The target is integration host factor subunit alpha.

Target sequence: MTKADIASLVAEKGLTKKQAMEAVEATLETIKGALKKGEKIQLVGFGSFQVRAKRARRGRNPQTGSEIIITARKVLKFKPGKALQQAVNARKP

Starting minibinder: SLYRMKAEAEAEYDRLTEEMKRELKKHGVDVEVEEDEDGYSWETIDFPEDASEDVLEMIAMYSLLALLAWPTLAALNLMIAAANQ

Predicted complex (target, then binder):
């Protein structure tokens, strides 16, 4: 999946391919910024993206007894609004 | 028909996201679906804090695809519900 593929989907909404590509690029930069800074993105009526940090910590491999480092990670969580979640998850006939 | 349109949208979303999740996994990024006790589900994306710019872009592309697909699926479901009244 490339930016151009996504731009084609966006262009189906009545934009030129050039306008769609510019919108895709701007949106990706915004999301990447939020991932880096840990910012919350709220989309009223749809849901929110939240980023949580997990700090590096020391652990121990239970099989070898060796000390290990569990490196820092981040978790991006998309929480859909109730209406959207019910609509998407209602996949039964 | 609305049911056919929904099935096609769901199939396309599943196909694209599965491919993207496989590629993300190669870079240490895990995408999982979690459910809370209220029965609502959502996706979480667990990734290294030191992820490269290219990996962050892959995560952003996955997130953008979800943003494009979920309103379409929700609209189709709502139209189907209205048609069944």
């Amino acid at each position: 999946m490339t930016k151009a593929d996504i731009a084609s989907l966006v262009a189906e909404k009545g934009l030129t391919k050039k306008q769609a590509m510019e919108a895709v690029e701007a949106t990706l930069e915004t999301i990447k910024g939020a991932l880096k800074k840990g910012e919350k993105i709220q989309l009223v009526g749809f849901g929110s993206f939240q980023v949580r940090a997990k700090r590096a910590r020391r652990g121990r491999n239970p099989q070898t007894g060796s000390e290990i480092i569990i490196t820092a990670r981040k978790v991006l969580k998309f929480k859909p609004g109730k209406a959207l979640q019910q609509a998407v998850n209602a996949r039964k006939p | 028909s609305l049911y056919r349109m929904k099935a096609e949208a769901e199939a396309e979303y599943d196909r694209l996201t599965e491919e993207m999740k496989r590629e993300l996994k190669k870079h240490g990024v895990d995408v999982e679906v979690e459910e809370d006790e209220d029965g609502y589900s959502w996706e979480t994306i667990d990734f290294p804090e030191d992820a490269s710019e290219d990996v962050l872009e892959m995560i952003a592309m996955y997130s953008l695809l979800a943003l494009l697909a979920w309103p379409t699926l929700a609209a189709l479901n709502l139209m189907i519900a209205a048609a069944n009244q």

Every structure and every verdict on binding here is a computed prediction, untested by experiment.

Our first mutant makes four changes to the binder, S41T, E43V, E49A and E53D, and ranks level with the starting design. Binder T41 hydrogen-bonds to target Q85, and V43 pairs its backbone with target F78. A49 keeps the backbone bond to target A72, and D53 keeps the salt bridges to target K32 and K36. The added contacts bring no net gain, so the start remains our working design.

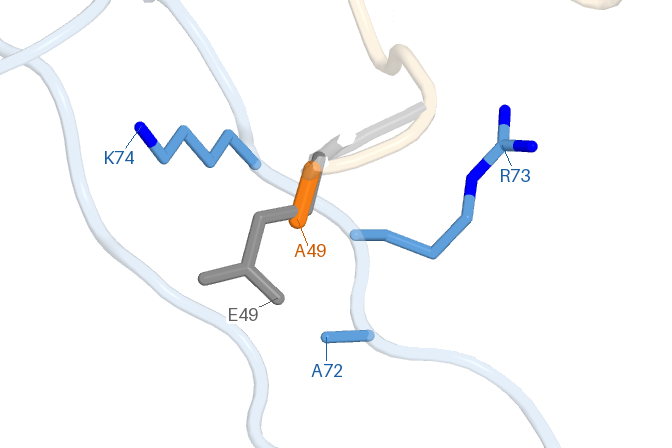
E49A beside target A72, R73 and K74, with the old side chain in gray, the new one in orange and target residues in blue. Dashes in these pictures mark polar contacts in a single prediction; the text counts only contacts that most of the models share.

Next come T44N and M61D, which are predicted to weaken binding sharply. In the working design, T44 rests against target K77, while M61, on the binder's second helix, lies against target T2, I6 and L28. The mutant cannot be placed reliably on the target. Burying a charge beside isoleucine and leucine is the likely problem, though we cannot separate the two changes.

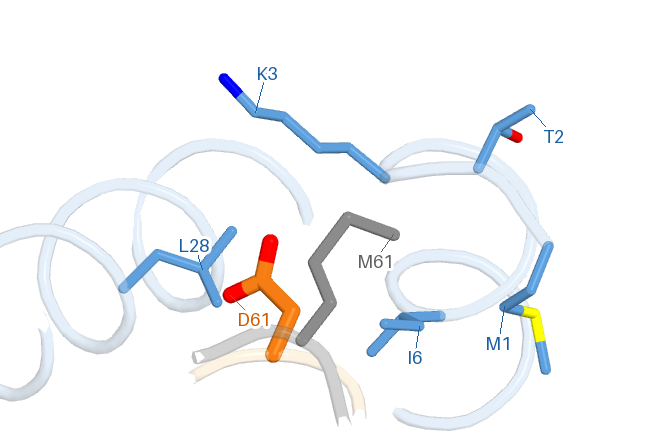
M61D laid onto the earlier design's pose, near target T2, I6 and L28.

With E43H and A60S, the ranking holds steady. H43, on the binder's second strand, pairs with the backbone of target F78, as valine did. On the helix, A60 touches target L28 and I31, and serine retains only I31. Another small residue seems tolerable here, but we keep neither change.

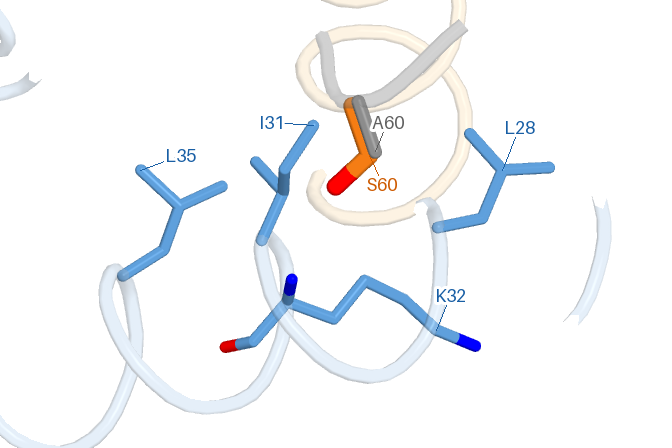
A60S among target L28, I31, K32 and L35.

The mutant combining E10D, S41R, L67V and N77M also scores alongside the working design. Neither D10 nor R41 holds a lasting contact. Shortening binder L67 preserves its contact with target F49 but drops target L43, and M77 gives up the asparagine's hydrogen bond to the backbone of target A87. Binder L73 and L76 now meet target F46, which may compensate.

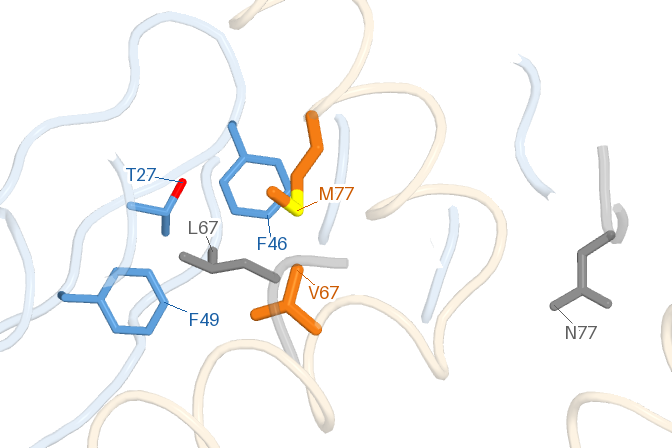
N77M and L67V near target T27, F46 and F49, with the old binder laid onto the new pose.

Y40T alone leaves predicted binding essentially unchanged. The tyrosine, on the second strand, leans on target Q85, whereas threonine only grazes target Q85 and N89. The ring appears dispensable in this setting.

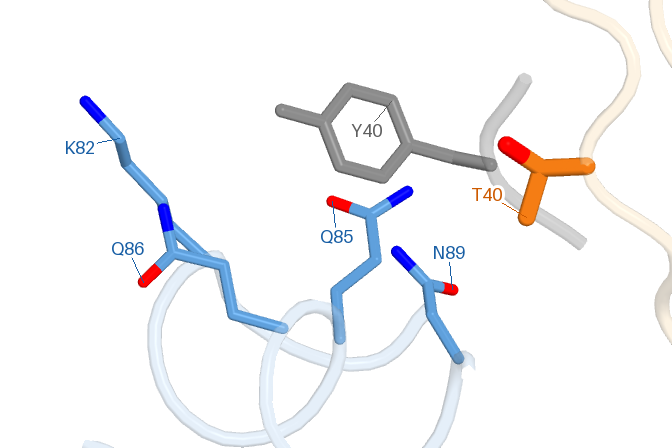
Y40T beside target K82, Q85, Q86 and N89.

Pairing E43D with I59V makes no real difference to the rank either. Aspartate, like glutamate, only brushes target L76 and F78. Valine still reaches target L35 from the helix, so a slightly smaller hydrophobic residue seems to suffice.

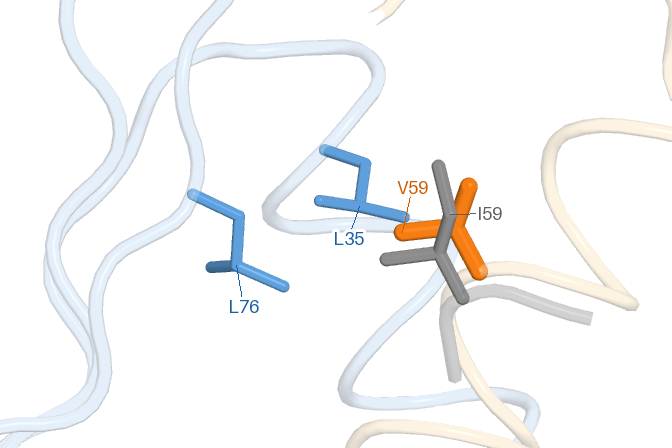
I59V next to target L35 and L76.

Now take G39Y, E49Q, A60L and L64M, which make a far poorer predicted binder. No trustworthy complex emerges, so we reason from the old contacts. Binder G39 has no stable partner, and E49 bonds through its backbone to target A72. A60 fits against target L28 and I31, and L64 against target I6, V24, T27 and L28. Since serine is tolerated at binder position 60, leucine may be too bulky there, but any of the four changes could contribute.

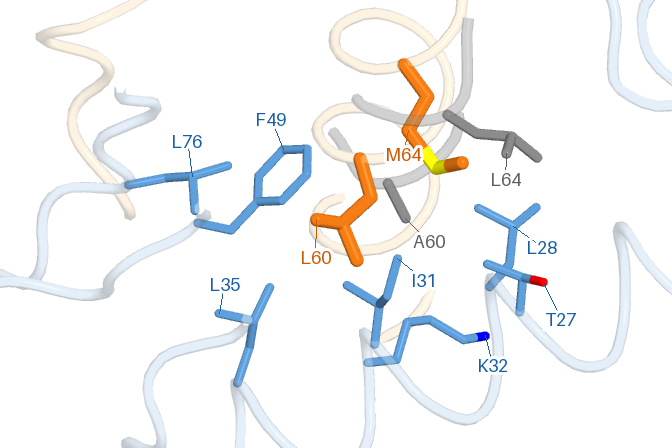
A60L and L64M with target T27, L28, I31 and L35.

The modelled interface improves with D30L, D46E, L67F and P71M. On the helix, F67 exchanges target F49 for target F46 and F78 while keeping target L43. M71 retains the proline's contact with target F46 and adds target L84. On the strands, E46 preserves the salt bridges to target K54 and R73, and L30 loses a glancing contact with R73. Fuller hydrophobic packing, or relief from a helix-distorting proline, could explain the gain. All four changes enter the working design.

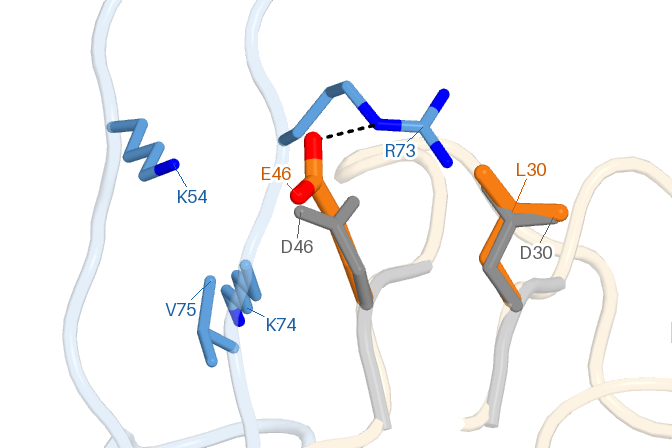
D46E and D30L near target K54, R73, K74 and V75.

On that background, F67L with A75E is predicted to strengthen binding further. Back as leucine, binder residue 67 keeps target F78 but releases target L43 and F46. Where A75 had no regular partner, glutamate forms a salt bridge with target K13. That charge pair is the more plausible source of the gain, although it is not tested alone. We carry both changes forward.

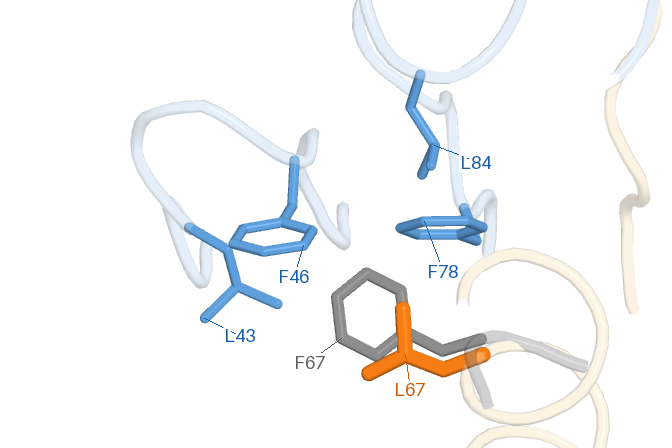
F67L among target L43, F46, F78 and L84.

L64Y ranks about even with this new working design. Tyrosine keeps the leucine's contacts with target I6, V24, T27 and L28, and extends to target V10. This hydrophobic patch apparently has room for a ring without rewarding it, so leucine stays.

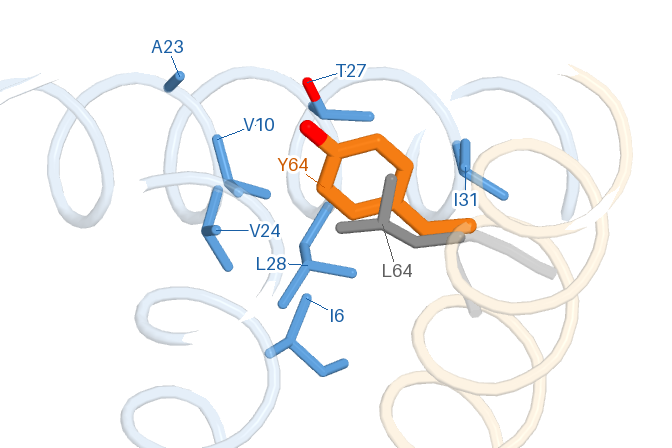
L64Y surrounded by target I6, V10, V24, T27 and L28.

Reversing an earlier change, E46D neither raises nor lowers the rank appreciably. Either acid bridges to target K54 and R73 and lies against target V75. Side-chain length seems unimportant here, which suggests that D46E contributed little earlier. We retain E46.

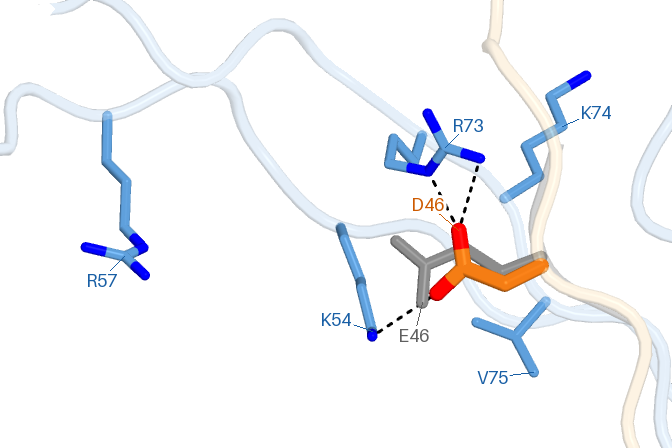
E46D with target K54, R73 and V75.

M61L gives a comparable predicted binder. Leucine holds on to target I6 and L28, trading target M1 and T2 for K3. Set beside the aspartate mutant, this fits a need for hydrophobic character more than for methionine itself. The working design keeps M61.

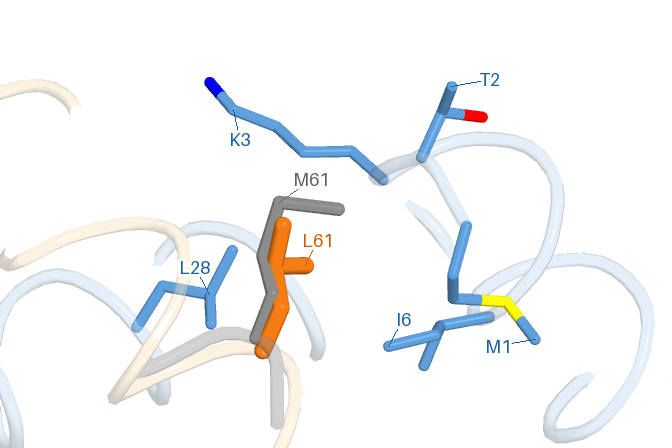
M61L near target M1, T2, K3, I6 and L28.

With L16R, I59H, S63N and E75R, the modelled interface deteriorates severely, leaving no dependable structure to inspect. In the working design, L16, I59 and S63 touch target M1, L35 and F49, respectively. The changes bring charged or larger polar groups to those nonpolar partners, while R75 would face target K13 with a like charge. Each is a plausible liability, and we cannot say which dominates.

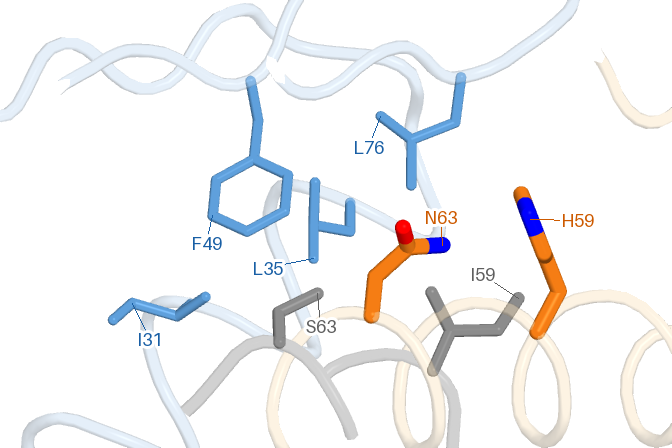
S63N and I59H beside target I31, L35, F49 and L76.

Another mutant, carrying E43F, F47Y, L65K and E75D, scores below the working design. F43 maintains the backbone pairing with target F78, while Y47 and K65 add hydrogen bonds to the backbones of target L35 and M1, respectively. However, D75 loses the salt bridge to target K13, and binder L16 and M20 lose their hold on target M1. Aspartate may be too short, and lysine may disturb the hydrophobic cluster around that methionine. We discard the set.

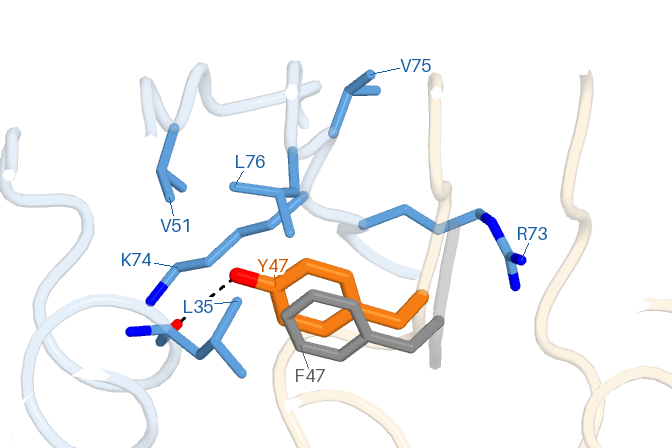
F47Y with target L35, V51, K74 and L76.

The single change V29E ranks worse. Neither residue at this binder loop position makes a persistent target contact. Elsewhere, binder I45 loses its packing against target L76, while other contacts appear, including a salt bridge from binder E34 to target K77. The contacts do not clearly explain the result, and valine stays.

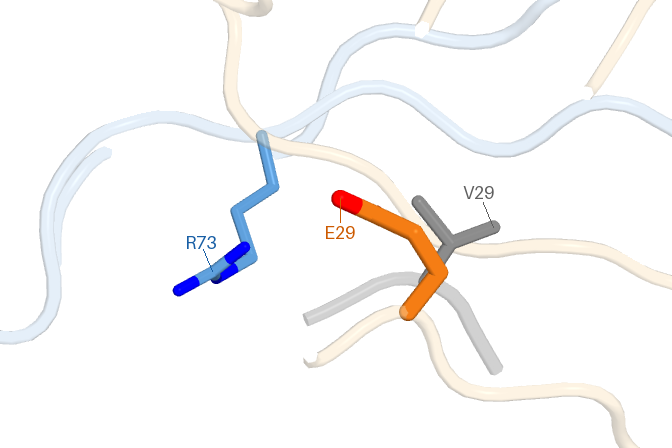
V29E shown with target R73.

L30D, which restores the starting residue, is a better predicted binder. On the first strand, leucine only skims target R73, whereas aspartate now forms a salt bridge with it. Because this change comes alone, we can credit it, and charge pairing is the likely reason. It joins the working design.

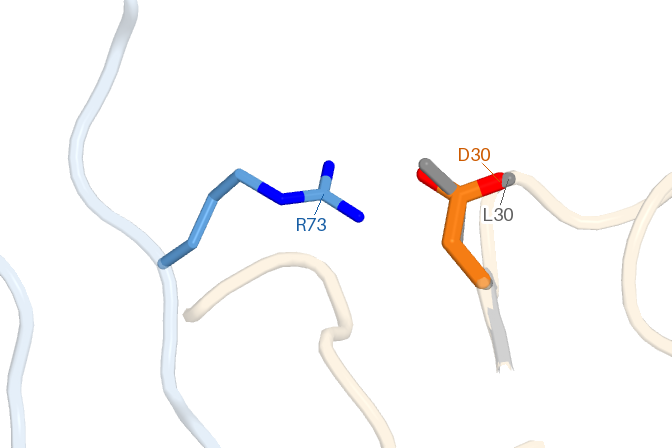
L30D beside target R73.

That gives us the best design of the series, which ranks far above the start: SLYRMKAEAEAEYDRLTEEMKRELKKHGVDVEVEEDEDGYSWETIEFPEDASEDVLEMIAMYSLLALLAWMTLAELNLMIAAANQ

It differs from the starting sequence only by D46E, P71M and A75E. Since the two acids rank alike at binder position 46, the gain probably rests on M71 and E75, though neither is isolated by a mutant of its own.

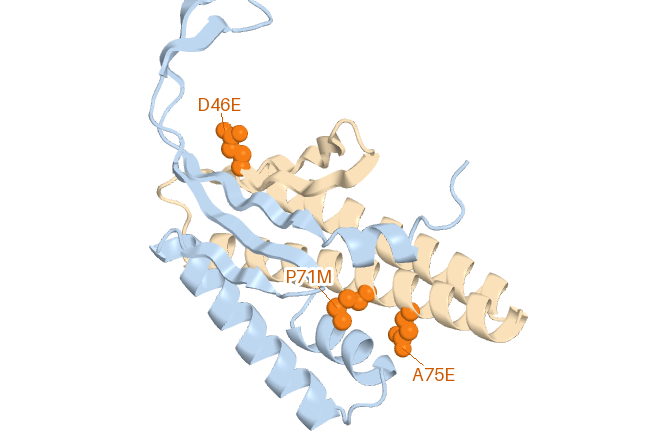
The whole final complex, with the target in pale blue, the binder in pale orange and side chains that differ from the start as orange spheres.

So what does this target want? The predictions favor a helix with a largely hydrophobic face: binder I59 against target L35, M61 and L64 against target I6 and L28, and L67, W70 and M71 across the patch around target F46 and F78. They accept valine at binder position 59, leucine at 61 and tyrosine at 64, while position 60 seems best kept small. Binder L16, M20 and L65 provide a nonpolar seat for target M1.

Alongside the helix, they favor a strand whose residues 43, 45 and 47 pair with the backbone of target F78, L76 and K74, with considerable freedom in the side chain at binder position 43. Around this core, they favor acids facing the target's basic residues: aspartate at binder position 30 for R73, either acid at 46 for K54 and R73, either at 53 for K32 and K36, and glutamate at 75 for K13.

The things to avoid, inferred mostly from combined changes, are charged or larger polar groups on the hydrophobic face, bulk at binder position 60, and a shortened or positive side chain at 75. An acid at binder position 29 is also disfavored, so negative charge is predicted to help where it can reach a partner, and should not simply be added anywhere.